# Workshop: What Makes a Binder Fit This GIY-YIG Domain Protein?

The target is a bacterial protein containing a GIY-YIG domain, a fold best known from enzymes that cut DNA. The binder is a small designed protein of 93 residues.

Target sequence: MKKGGHVYIMANRYRGTIYIGVTSSLPHRVLQHRTGAGSDFCAQYGCDQLVLAERFNSIDEAIQREKQLKKWNRDWKIRLIEEQNPDWEDRFADLVML

Starting binder sequence: MKELLKFLKEKYKKYNVKGVLREENLIIVLVEVGNLPEKEFFELAEKIAKDVIKFLGLDEVRVKPFRQKYKGKKMMLLAMYEGDMFNFPIPKN

A model of the two together, with the target as the first chain:
Amino acid sequence: MKKGGHVYIMANRYRGTIYIGVTSSLPHRVLQHRTGAGSDFCAQYGCDQLVLAERFNSIDEAIQREKQLKKWNRDWKIRLIEEQNPDWEDRFADLVML
Amino acid sequence: MKELLKFLKEKYKKYNVKGVLREENLIIVLVEVGNLPEKEFFELAEKIAKDVIKFLGLDEVRVKPFRQKYKGKKMMLLAMYEGDMFNFPIPKN
Repeated sequence: MKKGGHVYIMANRYRGTIYIGVTSSLPHRVLQHRTGAGSDFCAQYGCDQLVLAERFNSIDEAIQREKQLKKWNRDWKIRLIEEQNPDWEDRFADLVML
Repeated sequence: MKELLKFLKEKYKKYNVKGVLREENLIIVLVEVGNLPEKEFFELAEKIAKDVIKFLGLDEVRVKPFRQKYKGKKMMLLAMYEGDMFNFPIPKN
């Protein structure tokens, strides 16, 4: 059975505070963030909106991508988000759509 | 899950049930609800949750409905989980 990974970005508002994470189960992790139990940083700054997710076939690939993204400056991260999500809409619903 | 989605779409025709997801112990239902007032919003969430629990034969389920905008539409994202997915204190806010 294939188990991939995701690198994801949470945000609190349009071009606001962002949090970059990696997970093997995106629905569980985003729900944790929404309830304030995902990270102290996200709870403190209210980062409860999923603005970007990149899927990888393995968790190891996702981890390497996360390390890359964490080295990027903020402008590069914003550009990455806006390539697919120019309005920074909360994309959690995409995970449920067939 | 196809059967569950079909059942929910039929029973809740007044709304637009868009999808269901199951990931291990987590079930999520997505419903277009519009500007449903808070009281009716939570009543709808309870009704749907009870139906899902019966349909799937779930036990000890925690239920959390969220409002979410999605592509210009106002949605209910109904999260339901068995067991202790969140083994930590409830956040203070």

The site on the target combines two helical stretches with nearby loops. One stretch offers Pro27, His28, Leu31, Gln32, Arg34 and Thr35; the other runs from Phe92 to Val96. Lys3, Ser25, Glu89, Asp90 and Met97 lie in the loops. The surface is therefore mixed: greasy patches from Pro27, Leu31, Phe92, Ala93 and Val96, with charged residues around them.

The starting binder meets this site mainly with its strands. Its Leu21, Leu26, Ile28 and Leu30 cover greasy target residues, its Glu24 forms a salt bridge with the target's Lys3, and its Gln68 and Tyr70 make hydrogen bonds.

Both the structures and the effects of each substitution are inferred by computer prediction; nothing here is measured, and whether any design really binds is unknown.

Each variant below is compared with the running best, which at first is the starting binder.

## 1. Leu21Thr/Ala79Leu

Q: Binder Leu21 (strand 1) touches the target's Pro27 and Val96, and binder Ala79 (strand 4) touches Leu31. What happens when they become Thr and Leu?

A: Predicted binding is weaker, and the running best stays. The modelled placement of both new side chains is too uncertain to say which contacts they make. One plausible factor is that Thr, smaller and more polar than Leu, offers less to greasy Pro27 and Val96. The two substitutions come together, so neither can be blamed alone.

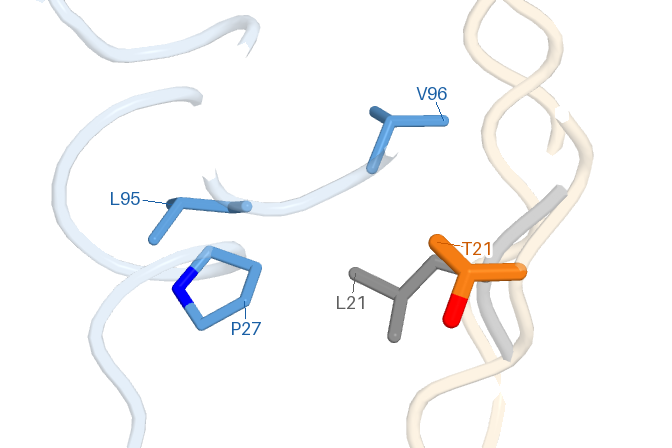
Close-up of Leu21Thr near target Pro27, Leu95 and Val96, with the old side chain gray, the new one orange and the target's residues blue. Only one of the repeated predictions is pictured each time, with dashes for its possible hydrogen bonds; a bond that most other predictions lack is treated as absent in the text.

## 2. Phe88Gln/Pro91Lys

Q: Binder Phe88 lies in a loop and Pro91 in strand 5, near the end of the chain. What do Gln and Lys do there?

A: The predicted effect is neutral, and the running best is unchanged. Neither original residue has a steady contact with the target, and neither replacement gains one. With no contact to lose or win, a flat result is unsurprising, even though one substitution removes an aromatic ring and the other adds a positive charge.

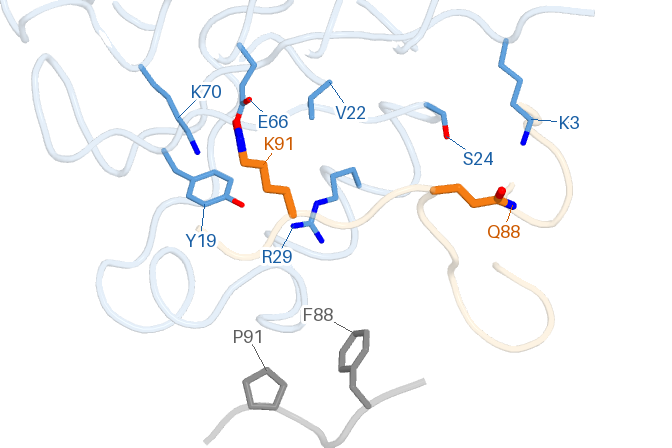
Close-up of Pro91Lys and Phe88Gln, with the old binder laid onto the new pose and target residues including Ser24, Arg29 and Glu66 drawn.

## 3. Phe66Thr/Lys71Tyr

Q: Binder Phe66 (strand 3) covers the target's Leu31 and Arg34, while Lys71, in the loop just after that strand, only grazes Glu89. What if they become Thr and Tyr?

A: The predicted effect is positive, and this variant becomes the running best. Thr66 loses Phe66's contacts, but Tyr71 lies against the target's Glu89, Arg91 and Asp94 and hydrogen-bonds to the last two. The binder also shifts, and its Tyr70 trades a hydrogen bond to Asp94 for one to Arg34. Tyr may suit this charged patch because it brings both a ring and a polar hydroxyl, though the pair is not separated here.

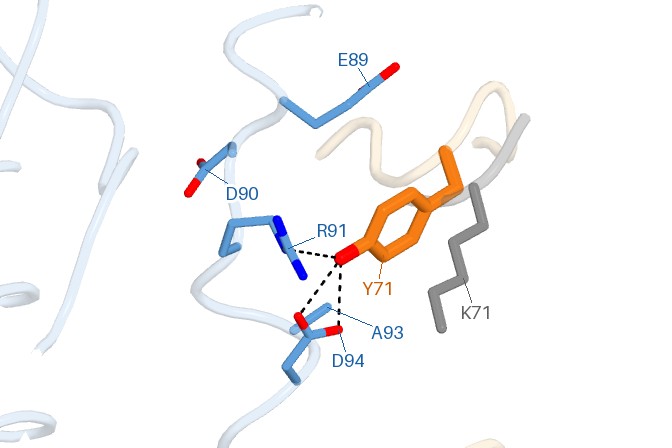
Close-up of Lys71Tyr beside target residues Glu89, Asp90, Arg91, Ala93 and Asp94.

## 4. Glu23Tyr/Leu77Ser

Q: In the new running best, binder Glu23 (strand 1) hydrogen-bonds to the target's Ser25 and touches Pro27 and His28. Leu77 (strand 4) rests on Phe92. How do Tyr and Ser fare?

A: Predicted affinity is much lower, so the running best stays. Tyr23 still touches Pro27 and His28 but lacks the hydrogen bond to Ser25. Ser77 still reaches Phe92, though as a small polar residue it probably covers that ring less well than Leu. The binder shifts too, and its Leu21 loses Pro27. The share owed to each substitution remains unknown.

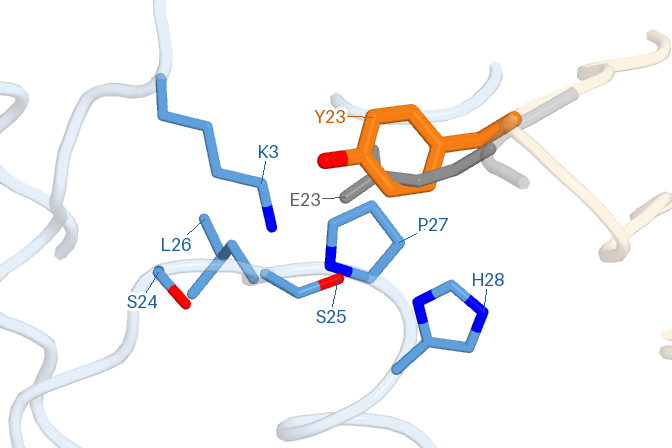
Close-up of Glu23Tyr near target residues Lys3, Ser24, Ser25, Leu26, Pro27 and His28.

## 5. Glu24Ala/Ile28Thr

Q: Binder Glu24, in a loop, holds the target's Lys3 through a salt bridge, and Ile28 (strand 2) covers Phe92 and Val96. What follows from Ala and Thr?

A: Again predicted binding is much weaker, and the running best is kept. Ala24 has no charge with which to answer Lys3, so the salt bridge disappears, which may be part of the cost. Thr28 keeps Val96 but loses Phe92. The binder's pose also moves, with Tyr70 turning from Arg34 to Asp94. This variant alone cannot divide the loss between the two positions.

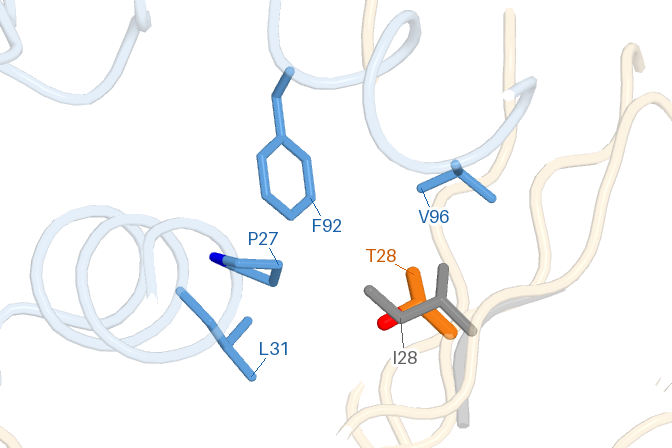
Close-up of Ile28Thr near target residues Pro27, Leu31, Phe92 and Val96.

## 6. Ile28Val

Q: What does position 28 do when the substitution is gentler, Ile to Val, and nothing else changes?

A: Predicted affinity is lower, and the running best stays in place. Val28, like Thr28 before it, holds the target's Val96 and loses Phe92. Val is one carbon shorter than Ile, so reduced greasy cover is a reasonable inference. The pose shifts as well: the binder's Gln68 and Tyr70 both give up their hydrogen bonds to Arg34, so the side chain itself may not account for everything.

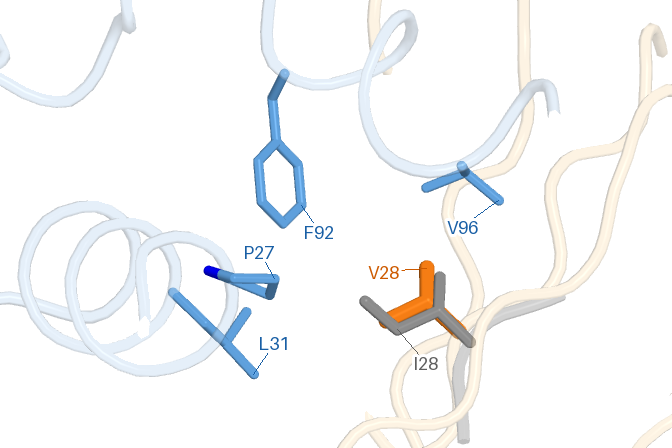
Close-up of Ile28Val near target residues Pro27, Leu31, Phe92 and Val96.

## 7. Gln68Met

Q: Binder Gln68 sits in strand 3 and hydrogen-bonds to the target's Arg34. What happens when it becomes Met?

A: Predicted binding is stronger, and this variant is the new running best. Met68 gives up the hydrogen bond and instead lies against Asp90 and Ala93. As the pose shifts, the binder's Tyr70 leaves Arg34, Asp90 and Phe92, and gains contact with Asp94 and Met97, including a hydrogen bond to Asp94. A nonpolar side chain beside Ala93 may be worth more here than the polar link to Arg34.

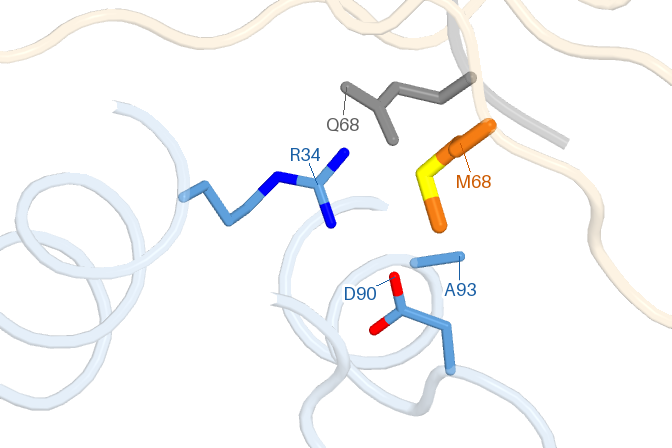
Close-up of Gln68Met near target residues Arg34, Asp90 and Ala93.

## 8. Phe88Tyr

Q: In the present running best, binder Phe88 touches the target's His28 from its loop. Does adding a hydroxyl, as Tyr, matter?

A: The predicted effect is negligible, so the running best does not change. On paper the contacts look richer: Tyr88 keeps His28, adds Ser25, hydrogen-bonds to Ser24, and makes a further hydrogen bond to Gln32 through its own backbone. The contacts do not explain why these additions bring no predicted gain.

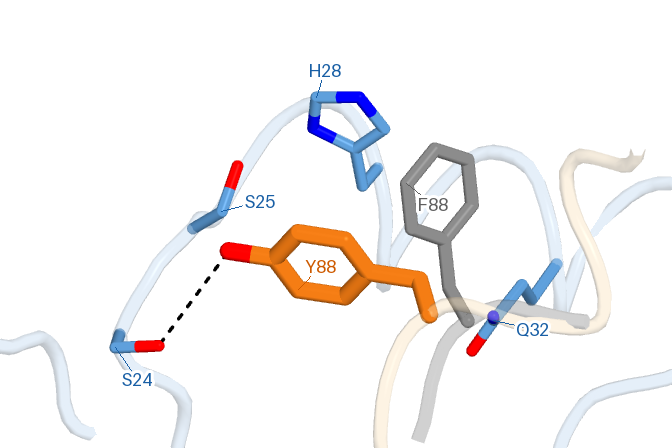
Close-up of Phe88Tyr near target residues Ser24, Ser25, His28 and Gln32.

## 9. Thr66Phe

Q: Position 66 of the binder carries Thr in the running best and only grazes the target's Arg34. What if Phe returns?

A: Predicted affinity is about the same, and the running best stays. Phe66 now spreads over Leu31, Arg34 and Thr35, while the binder's Met85 loses Gln32. A large aromatic ring naturally covers more surface than Thr, yet that extra cover earns no clear predicted benefit by itself.

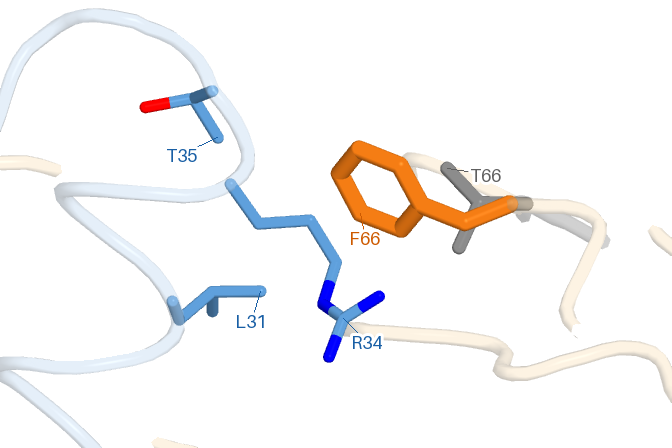
Close-up of Thr66Phe near target residues Leu31, Arg34 and Thr35.

## 10. Ile28Val/Thr66Phe

Q: What do Val at position 28 and Phe at position 66 do together, in the binder that already carries Met68?

A: The predicted effect is positive, and the pair enters the running best. Val28 again keeps the target's Val96 without Phe92, and Phe66 covers Leu31, Arg34 and Thr35. The binder's Lys64 gains Thr35, and Tyr70 gains Asp90. Thr66Phe alone is neutral in this same background, while Ile28Val alone is unfavorable only in the earlier one, before Met68. The benefit may therefore depend on the combination or on the background; these variants do not settle which.

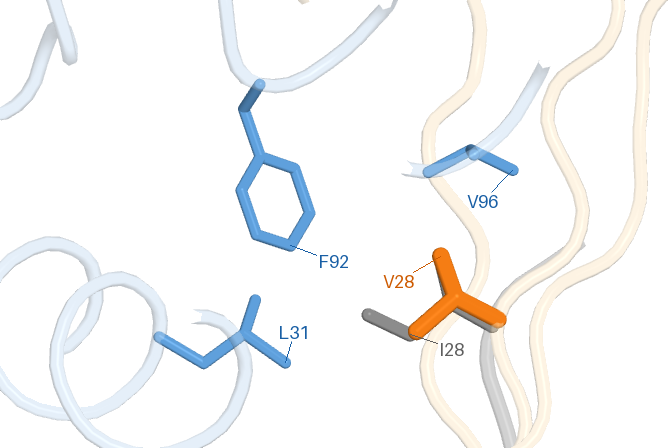
Close-up of Ile28Val near target residues Leu31, Phe92 and Val96.

## 11. Pro89Leu/Pro91Arg

Q: Two prolines of binder strand 5 become Leu and Arg. Pro89 grazes the target's Ser24, and Pro91 touches nothing steadily. What is the result?

A: No real change in predicted binding, and the running best stands. Neither new side chain makes a steady contact. Elsewhere, the binder's Phe66 loses Leu31 and its Phe86 loses Ala37, with no visible penalty. This edge of the binder probably has little direct say in the interface.

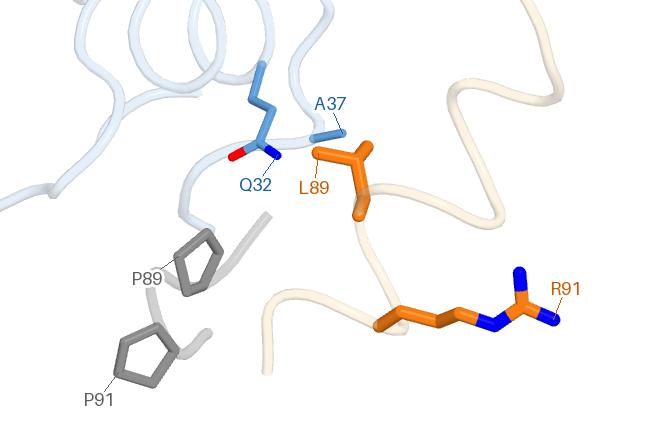
Close-up of Pro91Arg and Pro89Leu, with the old binder laid onto the new pose and target residues Gln32 and Ala37 drawn.

## 12. Asn35Lys/Glu43Lys

Q: Binder Asn35 lies in a loop and Glu43 in helix 2, both without steady contact to the target. What do two lysines do?

A: Predicted affinity is essentially level, so the running best is kept. Both lysines stay clear of the target. The binder's Glu23 loses a salt bridge with Lys3 and its Phe66 loses Leu31, yet the prediction hardly responds. Added positive charge seems tolerable at positions this far from the site.

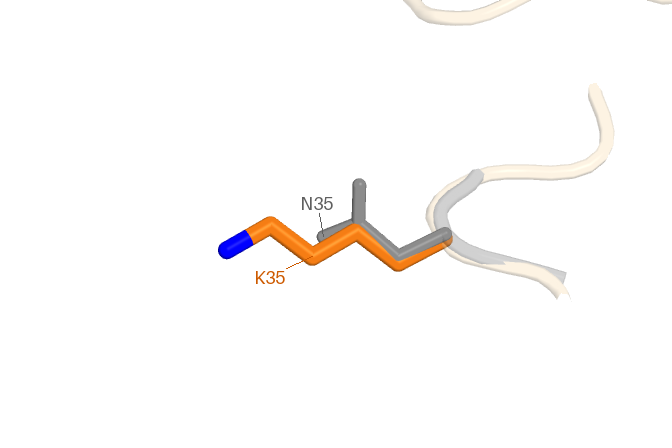
Close-up of Asn35Lys, where no target residue is close enough to be drawn.

## 13. Lys64Arg/Ala79Leu

Q: Binder Lys64 (strand 3) touches the target's Thr35, and Ala79 (strand 4) touches Leu31. What happens with Arg and Leu?

A: Predicted binding is weaker, and the running best remains. Arg64 keeps Thr35, but Leu79 merely skims Leu31 and Thr35. The binder's Phe66 also loses Leu31, and its Tyr70 loses Asp90. Leu may be too bulky for the spot Ala fills, which would also fit the earlier variant with Leu79, although both times a second substitution is present.

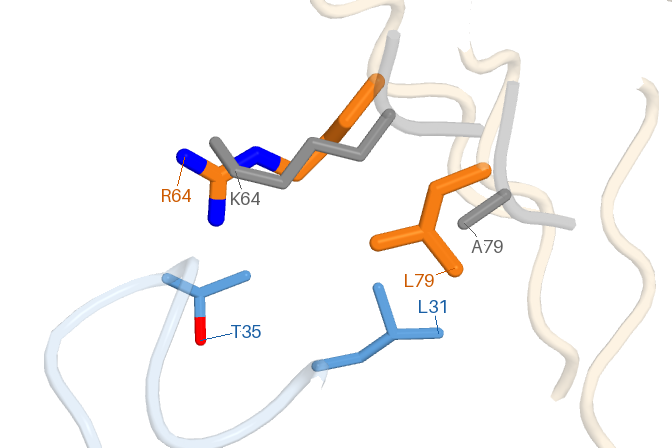
Close-up of Ala79Leu and Lys64Arg near target residues Leu31 and Thr35.

## 14. Leu21Trp/Ile90Tyr

Q: Binder Leu21 covers the target's Pro27 and Val96, and Ile90 (strand 5) touches Arg29. What if both become large aromatics?

A: The predicted effect is strongly negative, and the running best stays. Trp21 still touches Pro27 and Val96, while Tyr90 moves from Arg29 to Gln32. Around them, the binder's Val20 loses its backbone pairing with Val96, and Glu23 loses its salt bridge with Lys3 and its contact with Pro27. Trp's bulk may disturb the neighboring fit, but Tyr90 could contribute too.

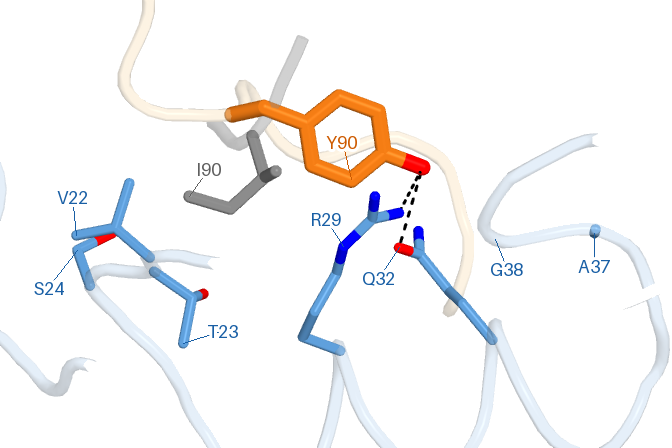
Close-up of Ile90Tyr near target residues including Ser24, Arg29 and Gln32.

## 15. Phe88Tyr

Q: How does Tyr at binder position 88 behave in the current running best, which now has Val28 and Phe66?

A: Its predicted effect is once more flat, and the running best is unchanged. Here Tyr88 gives up Phe88's contact with the target's His28 and only skims Gln32. The binder's Glu23 loses its salt bridge with Lys3, and Lys64 loses Thr35. Since the contacts grow in one background and shrink in the other with no clear effect, this loop position appears tolerant.

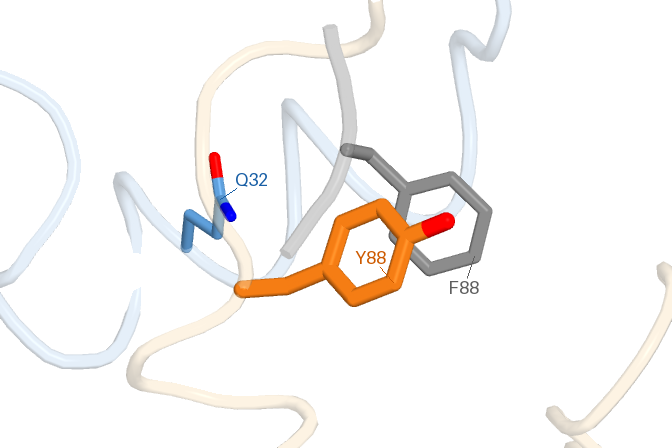
Close-up of Phe88Tyr, with the old binder laid onto the new pose and target residue Gln32 drawn.

## 16. Asn25Glu/Leu26Glu

Q: Binder Asn25, in a loop, hydrogen-bonds to the target's His28, and Leu26 (strand 2) covers Pro27, His28 and Leu31. What do two glutamates do?

A: Predicted affinity falls sharply, and the running best stays. Glu25 has no steady contact. Glu26 hydrogen-bonds to His28 and still touches Leu31, but loses Pro27. The binder's Val20 also loses its backbone pairing with Val96. A charged side chain is a poor match for greasy Pro27 and Leu31, which probably outweighs the new hydrogen bond.

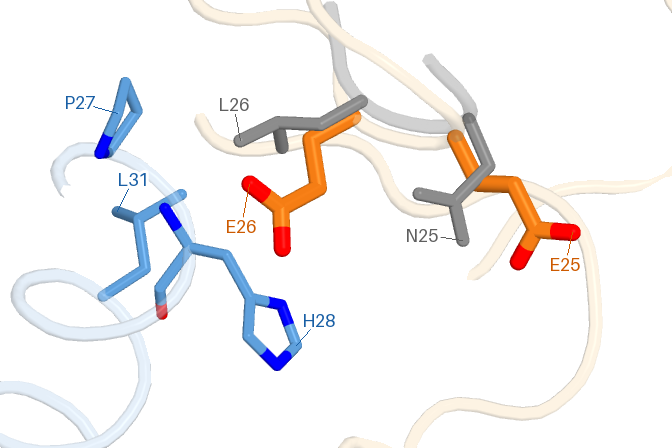
Close-up of Leu26Glu and Asn25Glu near target residues Pro27, His28 and Leu31.

## 17. Tyr81Asp/Pro91Arg

Q: Binder Tyr81 (strand 4) and Pro91 (strand 5) have no steady contact with the target in the running best. What do Asp and Arg change?

A: Predicted binding is stronger, and this variant becomes the running best. The contacts do not explain it: neither new residue touches the target steadily, and the binder loses Asn25's hydrogen bond to His28, Lys64's contact with Thr35 and Phe66's contact with Leu31. Pro91Arg is neutral alongside Pro89Leu, which hints at Tyr81Asp, but no variant tests it alone.

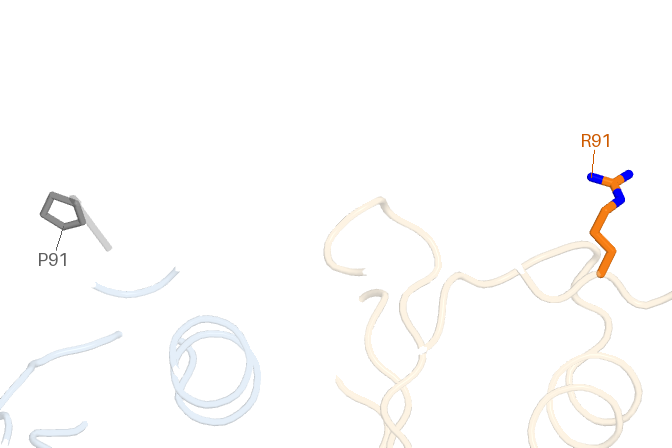
Close-up of Pro91Arg, with the old binder laid onto the new pose and no target residue close enough to be drawn.

## The overall best

This last variant is the overall best, with predicted affinity far higher than the starting binder's. It differs from the start by Ile28Val, Gln68Met, Lys71Tyr, Tyr81Asp and Pro91Arg; position 66 is Phe again.

Final binder sequence: MKELLKFLKEKYKKYNVKGVLREENLIVVLVEVGNLPEKEFFELAEKIAKDVIKFLGLDEVRVKPFRMKYYGKKMMLLAMDEGDMFNFPIRKN

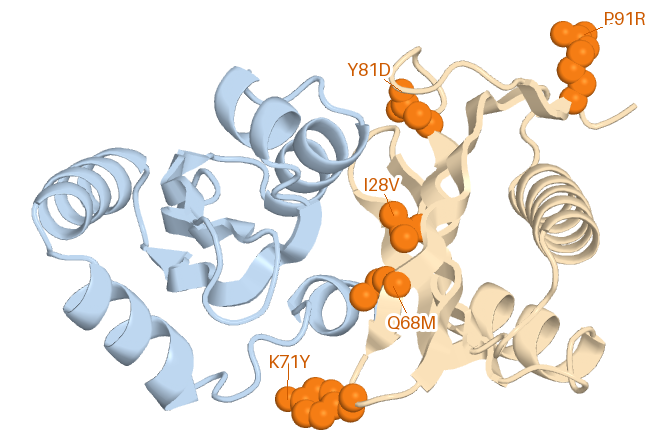
The whole final complex, with the target pale blue, the binder pale orange and the side chains that differ from the start shown as orange spheres.

## What this target wants from a binder

The predictions favor a greasy core on the binder's first two strands. Leu21 and Leu26 cover the target's Pro27, with Leu21 also reaching Val96 and Leu26 reaching Leu31. Thr or Trp at 21 and Glu at 26 all appear in weaker variants, though always with a partner. Position 28 wants a nonpolar side chain, but Ile or Val depends on the background. Leu30, never varied, covers Ala93, Val96 and Met97.

Around that core, charge and polarity should answer the target's own. Glu24 pairs with Lys3, and Glu23 hydrogen-bonds to Ser25; replacing either coincides with a large predicted loss, again in paired variants. Near Asp90 and Glu89, Met68 is favored over Gln on its own evidence, while Tyr71 comes from a favorable pair. Tyr70, also never varied, reaches Asp94 by hydrogen bond in the final model.

On strand 4, small Ala79 looks preferable to Leu beside Leu31, and Leu77 is best left covering Phe92 until Ser is tested alone. Position 66 accepts Thr or Phe, and position 88 accepts Phe or Tyr, so more contact there does not promise stronger predicted binding. Positions 35, 43 and 91 tolerate added positive charge, while Asp81 merits a test of its own. Above all, the predictions advise against placing charge on the greasy patch or forcing bulk into a spot that is already filled.